# Substitutions in a minibinder against XisI

The target was the XisI protein from Cyanophyceae.

Target sequence: MDTMMFYQNTVEKILKDYAEIPYSYGDIRQYVIVDAERTHFLLFNEGWNGKKRVHGVVTHVEIRDSKLWIHFDGTEDGITDELVTAGISKENIVLAFHPPQVRQHTGYAIA

Starting binder sequence: GPDYDLAGATADELYEVARTEKDPDIAENIRYIGEVLETRYGEKYPDTNKTILENLQKLVEAEQ

In silico complex, binder last:
Amino acid sequence: MDTMMFYQNTVEKILKDYAEIPYSYGDIRQYVIVDAERTHFLLFNEGWNGKKRVHGVVTHVEIRDSKLWIHFDGTEDGITDELVTAGISKENIVLAFHPPQVRQHTGYAIA
Amino acid sequence: GPDYDLAGATADELYEVARTEKDPDIAENIRYIGEVLETRYGEKYPDTNKTILENLQKLVEAEQ
């Protein structure tokens, strides 16, 4: 399996596993949105908690330059430990929710 | 070097350290992490936040 396909399958599986976890409140569904080129993966939630509209991106991962760019991560514990456990090294993960000058201090890739 | 441990500091302590730090890039990074600790990212990535602060402390100590 080439690296691109490995990243695509790993990210999609992790996000789909999160999407199967039911909310304890409201009428909320979660699902994964993937673009046509399979380089952007979004975990989305949508529904209602009473009269409150629930709608938003929970996690956004982009595969770019042979690395995983985590643009936003609203999961409870973050997804990086699961990515590393699946065999993706920290040097191929970018914490893109931090500015570049901070990324040099994270132990993950800068870019 | 400083007598404090940035990795164990509260957000308010980091803001005070940033206020007195003479290197503006280091000060900005310390202040930014103080802001991160007040968000949901402060709880999600505790080991990463600690690593950032340990590295910033090394930069502060190198100013001596």
């Amino acid at each position: 399996m080439d690296t691109m396909m490995f990243y695509q399958n790993t990210v999609e599986k992790i996000l789909k596993d999160y999407a199967e976890i039911p909310y304890s409140y409201g009428d909320i569904r979660q699902y994964v949105i993937v673009d046509a080129e399979r380089t952007h993966f979004l975990l989305f939630n949508e529904g209602w908690n009473g009269k409150k509209r629930v709608h938003g991106v929970v996690t956004h991962v982009e595969i770019r330059d042979s690395k995983l760019w985590i643009h936003f991560d609203g999961t409870e514990d973050g997804i990086t430990d699961e990515l590393v456990t699946a065999g993706i090294s920290k040097e191929n993960i970018v914490l893109a929710f931090h500015p570049p000058q901070v990324r040099q201090h994270t132990g993950y890739a800068i870019a | 070097g400083p007598d404090y441990d940035l990795a164990g500091a509260t957000a308010d302590e980091l803001y005070e350290v940033a206020r007195t730090e003479k290197d503006p890039d280091i000060a900005e990074n310390i202040r930014y992490i103080g802001e991160v600790l007040e968000t949901r990212y402060g709880e999600k990535y505790p080991d990463t936040n600690k690593t950032i602060l340990e590295n910033l402390q090394k930069l502060v100590e190198a100013e001596q």

Every structure and every effect on binding described here was computed, and none was measured.

## Helix 2 and the start of helix 3

Design 1, I33M, showed a predicted gain in affinity over the starting binder, which served as the first reference. Binder position 33 lay in helix 2, where isoleucine only grazed target V102, and methionine did the same. Methionine is unbranched and generally suits a helix better than isoleucine, so the benefit may have arisen within the binder, but the contacts did not explain it. I33M was kept, and this design became the reference.

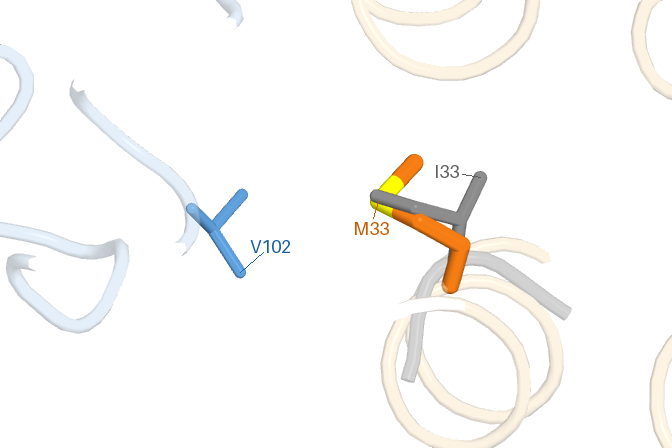
I33M beside target V102, with the old side chain in gray, the new one in orange and the target in blue. Each close-up shows one of several predicted models, with close polar atoms joined by dashes; the text follows the consensus of the predictions, so the two can differ.

Carrying T39S/T48V, design 2 was improved in predicted binding relative to the reference. Binder position 39, in the loop after helix 2, made no lasting contact with the target as either threonine or serine. In helix 3, T48 had rested against target T106, and valine kept that contact while also reaching target L95. Valine has nearly the shape of threonine, with a methyl in place of the hydroxyl, which plausibly suited the leucine beside it. Neither substitution was tested alone, so the credit could not be divided. Both entered the reference.

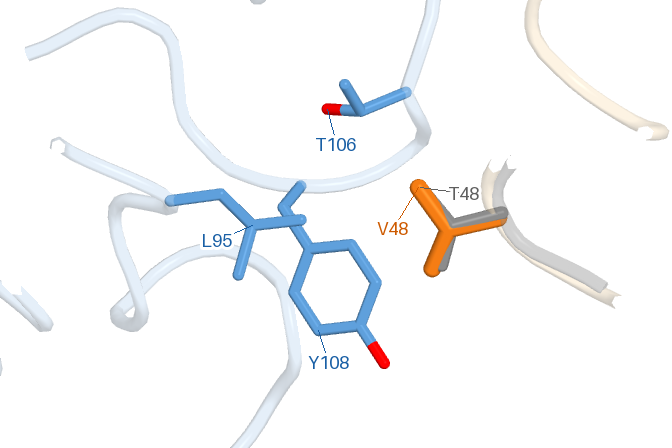
T48V with target L95, T106 and Y108.

E43R, in design 3, likely made the binder neither tighter nor looser than the reference, going by the prediction. Neither glutamate nor arginine at this helix 3 position engaged the target in a sustained way, which probably explained why even a reversal of charge mattered so little. E43 was retained.

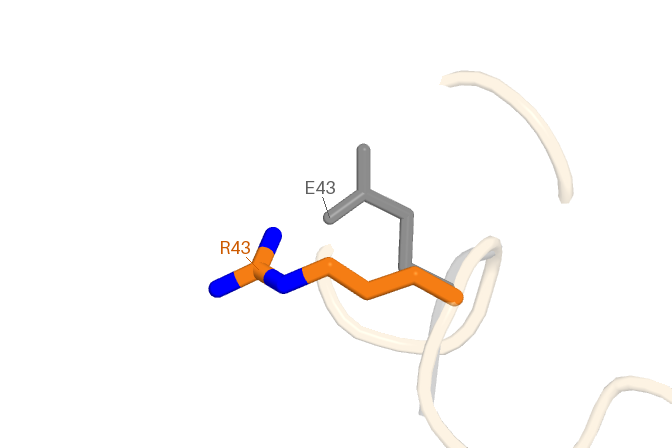
E43R, with no target residue near enough to be drawn.

## Around target H105, and a binder loop outside the interface

Design 4, the I52N/L59Y variant, was seemingly a far weaker binder than the reference when modelled with the target. Both positions lay in binder helix 3. I52 had nestled among target V102, H105 and T106, whereas L59 had only brushed H105. The variant could not be placed reliably on the target, so its new contacts were unknown. Putting a polar amide where a hydrophobic side chain had been tucked against the target was a plausible cause, although this pair could not separate that effect from the tyrosine's. Both substitutions were dropped.

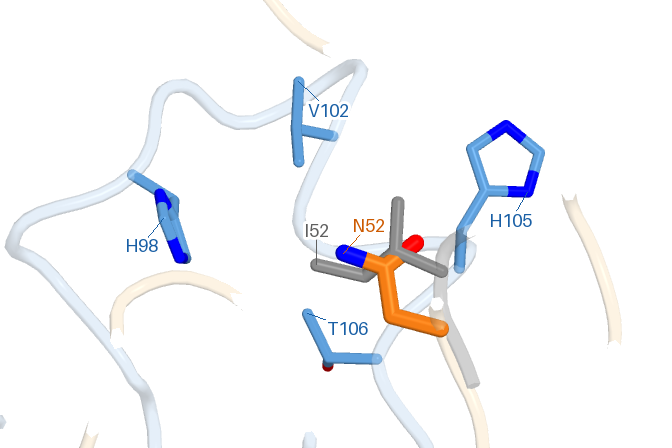
I52N laid onto the earlier design's pose, with target H98, V102, H105 and T106.

G8K, in design 5, was expected to weaken binding greatly. G8 sat in a loop near the binder's N terminus and had no stable contact with the target, yet the lysine variant yielded no trustworthy bound arrangement. No lost contact at this position accounted for that. Glycine can adopt backbone angles that are costly for other residues, so the loop may have needed it to keep the binder in shape. The reference kept G8.

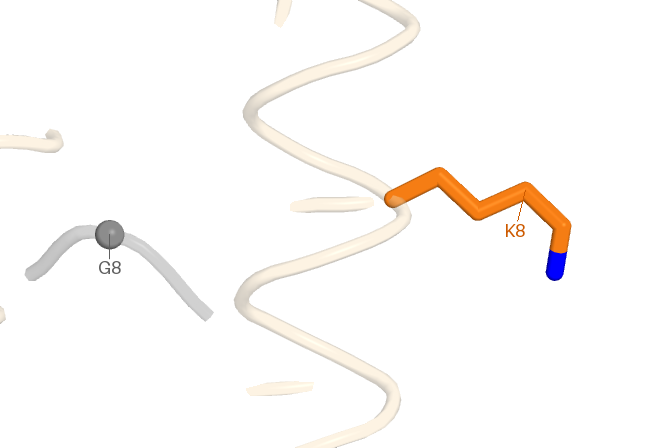
G8K superimposed on the earlier design's pose, with no target residue close enough to show.

Once Y32F/N55Q was introduced in design 6, the predicted interaction with the target weakened sharply. In the reference, Y32 of binder helix 2 hydrogen-bonded to target H98 and lay against H98, P99 and V102. N55 of binder helix 3 leaned on target H105 and hydrogen-bonded to its backbone. The variant's placement was too uncertain for its contacts to be read. Phenylalanine lacks the tyrosine hydroxyl, and glutamine holds its amide one carbon farther out, so either substitution could have broken a hydrogen bond that depended on exact geometry. Neither was carried forward.

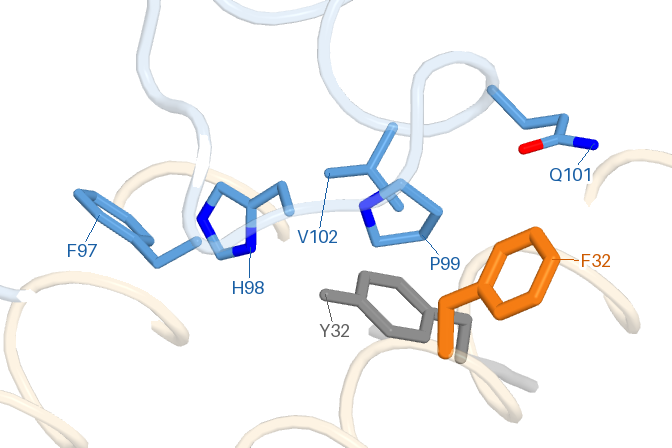
Y32F with target F97, H98, P99, Q101 and V102.

Design 7, with L59Y alone, showed a computed loss in affinity against the reference. Near the end of binder helix 3, leucine had made only glancing contact with target H105, while tyrosine settled against it. The added contact thus brought no net benefit and did not explain the loss. The decline was smaller than for I52N/L59Y, suggesting that I52N had done further harm in that pair. L59 stayed.

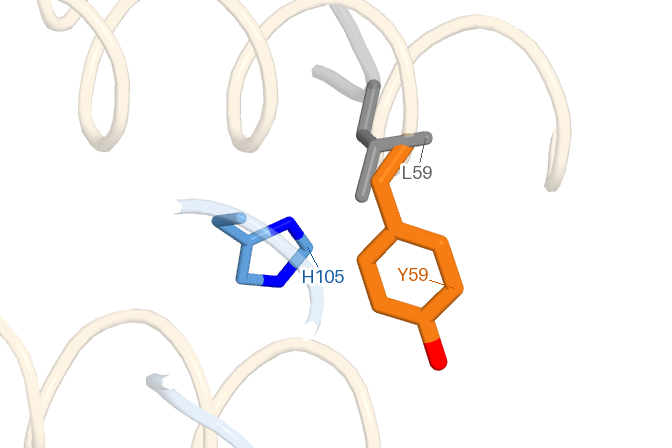
L59Y next to target H105.

## Near target F72 and H98

Carrying R40S, design 8 bound better than the reference in the prediction. At the start of binder helix 3, R40 had lain against target F72, whereas serine made no persistent contact with the target. Giving up a contact did not itself explain a gain. One possibility was that holding a long, flexible, charged side chain against F72 cost more than it returned. R40S joined I33M, T39S and T48V in the reference.

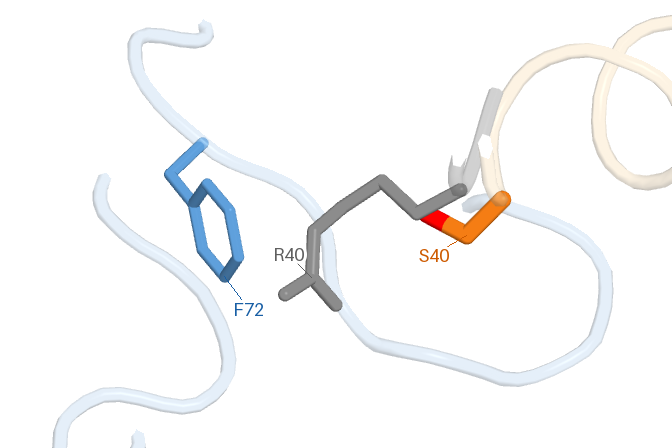
R40S next to target F72.

V36Y/T51I, in design 9, likely made the binder looser than the reference, as modelled. In binder helix 2, both valine and tyrosine at position 36 pressed against target H98. In helix 3, T51 had skimmed target H105, T106 and G107, and isoleucine skimmed only H105 and T106.

Other contacts shifted as well. Binder Y41 lost its hydrogen bond to the backbone of target D73 and its contact with target F97, meeting target F72 instead, while binder Y45 gained a hydrogen bond to the backbone of target I79. The added bulk may have pushed the interface into a poorer fit, but this design could not show which substitution was responsible. Both were set aside.

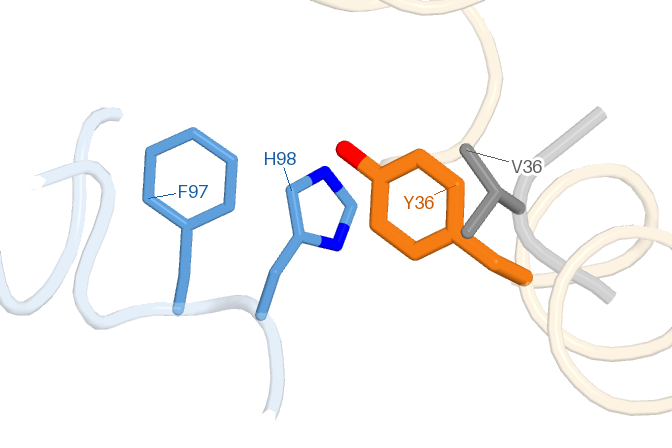
V36Y with target F97 and H98.

## Along helix 3

Design 10, the P46A variant, appeared to be a stronger binder than the reference in the modelled complex. Neither proline nor alanine at this position held a contact with the target, so any explanation had to be indirect. Proline lacks the backbone amide hydrogen used in helical hydrogen bonding, whereas alanine favors helices. The substitution may therefore have steadied helix 3 right beside binder Y45, which did face the target. P46A was added to the reference.

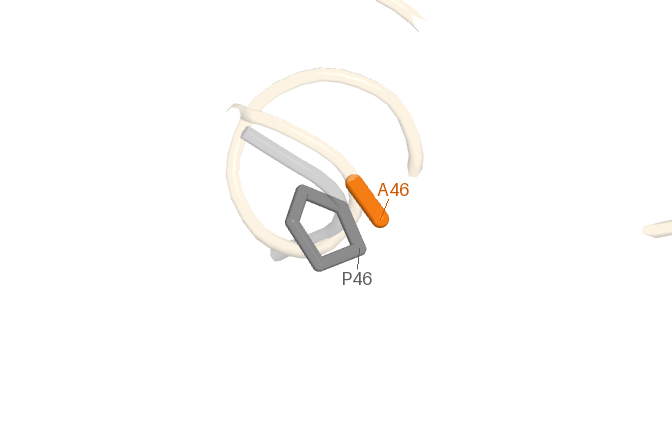
P46A, with no target residue within drawing range.

T51L, in design 11, was expected to leave binding about as it was. Binder T51 had lightly touched target H105 and T106, and leucine made similarly faint contact with these and with G107. Nearby, binder V48 lost its contact with target L95, with no evident net cost. Position 51 seemed too peripheral for a larger hydrophobic side chain to bury much surface. The reference kept threonine.

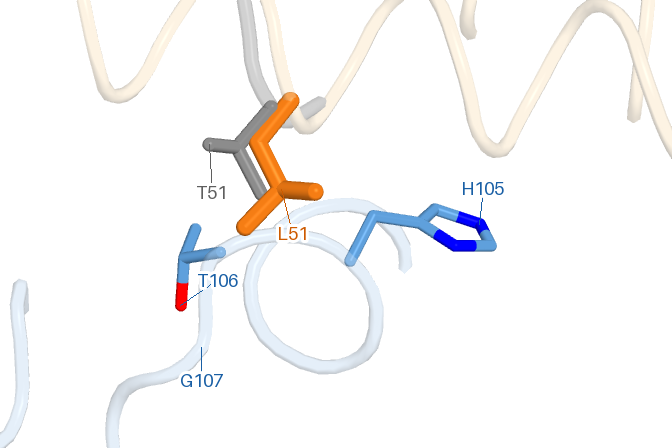
T51L with target H105, T106 and G107.

Once Y45E was introduced in design 12, the computed interaction became weaker than that of the reference. Binder Y45 had hydrogen-bonded to target D73 and fitted against D73, G78, T80 and F97. Glutamate still touched F97 and formed a hydrogen bond to T80, and binder K44 picked up a contact with target G78. However, the new carboxylate sat close to that of target D73. Replacing a hydrogen-bond donor with a like charge, and losing the broad aromatic ring, probably outweighed the new contacts. Y45 was retained.

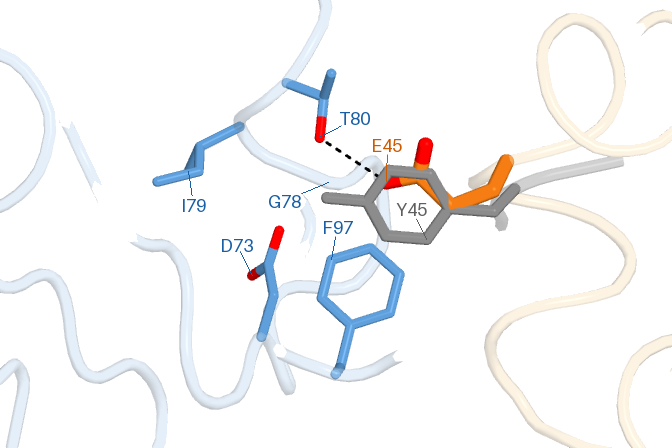
Y45E among target D73, G78, I79, T80 and F97.

Design 13, V48L/L56S, showed a large predicted loss in affinity. In the reference, binder V48 sat against target L95 and T106, and binder L56, two helical turns farther on, covered target H105. No dependable model of the variant's complex emerged. Leucine may have been too long for the space at position 48, serine may have been too small and polar to replace L56, or both may have contributed. Neither substitution was kept.

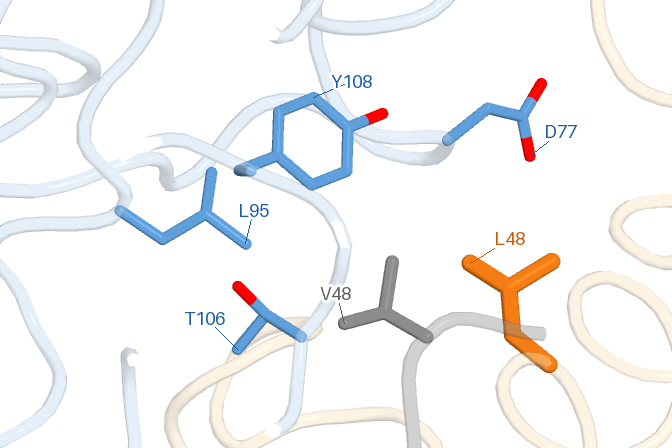
V48L overlaid on the earlier design's pose, with target D77, L95, T106 and Y108.

## Around target F97 and H98, and the adjoining turns of helix 3

Carrying V36Y alone, design 14 was impaired in predicted binding relative to the reference. Tyrosine lay against target H98, as valine had, but its neighbors suffered. Binder Y32 lost its hydrogen bond to the backbone of target F97, and binder Y41 lost both its packing against target D73 and its hydrogen bond to that residue's backbone. Binder K44 gained a contact with target G74. The Y41 hydrogen bond had now disappeared in both designs containing V36Y, which suggested that a large ring here disturbed the seating of the nearby tyrosines. V36 stayed.

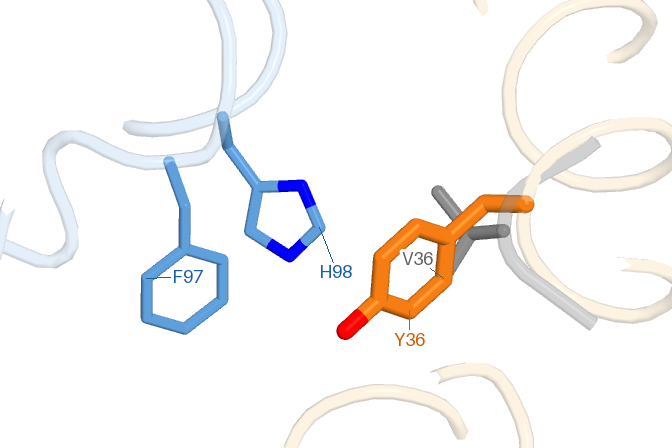
V36Y as a single substitution, beside target F97 and H98.

A46K, in design 15, was predicted to make the binder neither appreciably tighter nor looser. Like alanine, lysine at this helix 3 position formed no regular contact with the target. Both residues sit comfortably in helices, so the result fitted the idea that the earlier gain came from removing proline rather than from anything special about alanine. The reference kept A46.

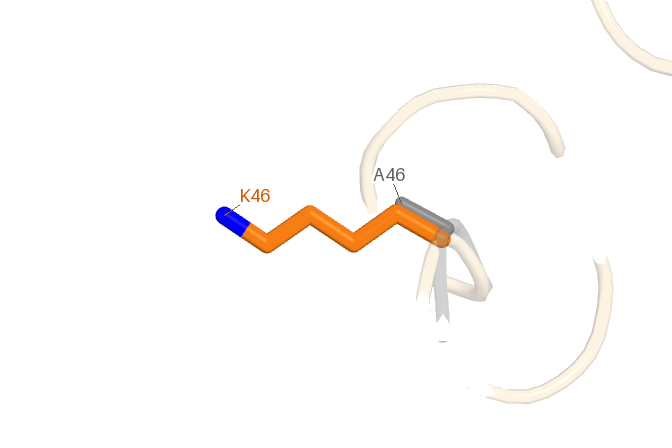
A46K, with no target residue close enough to appear.

Design 16, the Y32A/Y41F variant, seemed a much weaker binder than the reference when modelled in complex. Binder Y32 in helix 2 had hydrogen-bonded to target H98 and the backbone of F97, while resting on H98, P99 and V102. Binder Y41 in helix 3 had hydrogen-bonded to the backbone of target D73 and lain against D73 and F97. The variant had no convincing bound position. Alanine removed both ring and hydroxyl at position 32, and phenylalanine removed the hydroxyl at 41. Both designs that altered Y32 fared very poorly, but each carried a second substitution, so its importance remained an inference. The reference was unchanged.

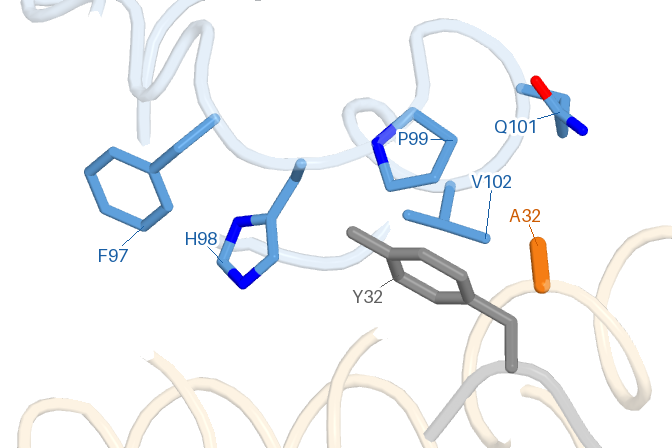
Y32A with target F97, H98, P99, Q101 and V102.

## The whole interface

The best binder overall was design 10, carrying I33M/T39S/R40S/P46A/T48V. It was predicted to bind far better than the starting binder, and its interface was modelled with confidence.

Final binder sequence: GPDYDLAGATADELYEVARTEKDPDIAENIRYMGEVLESSYGEKYADVNKTILENLQKLVEAEQ

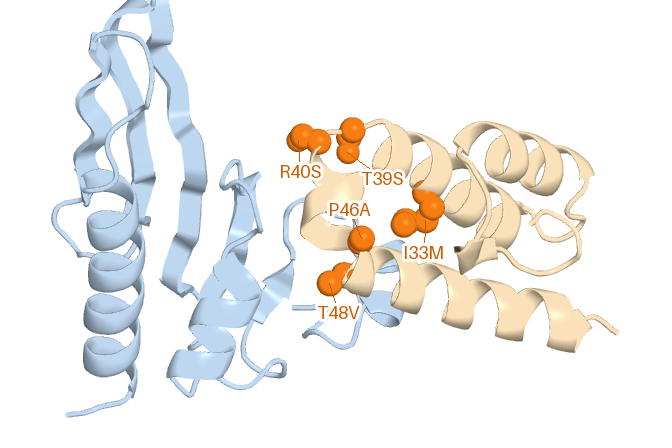
The whole final complex, with the target in pale blue, the binder in pale orange and the side chains that differ from the start as orange spheres.

Against this target, the predictions favored tyrosines that both packed and hydrogen-bonded: binder Y32 at target F97 and H98, and binder Y41 and Y45 at target D73 and F97. Beside them, binder K44 hydrogen-bonded to the backbone of target D73 and T75. The predictions also favored aliphatic side chains of fitting size, with binder V36 on target H98, V48 on target L95 and T106, and I52 and L56 around target H105, whose backbone was held by the short amide of binder N55. Single substitutions supported the preferences at 36 and 45, while the others rested on paired substitutions or on contacts alone.

Outside this core, the predictions favored methionine at binder position 33, serine over arginine at 40, a helix-compatible residue in place of proline at 46, and glycine over lysine at 8. Positions 43 and 51 tolerated the single substitutions tried. The predictions disfavored a negative charge facing target D73, a bulky tyrosine at binder position 36 or 59, and the pairs that put polar residues at 52 or 56 or removed the tyrosine hydroxyls at 32 and 41.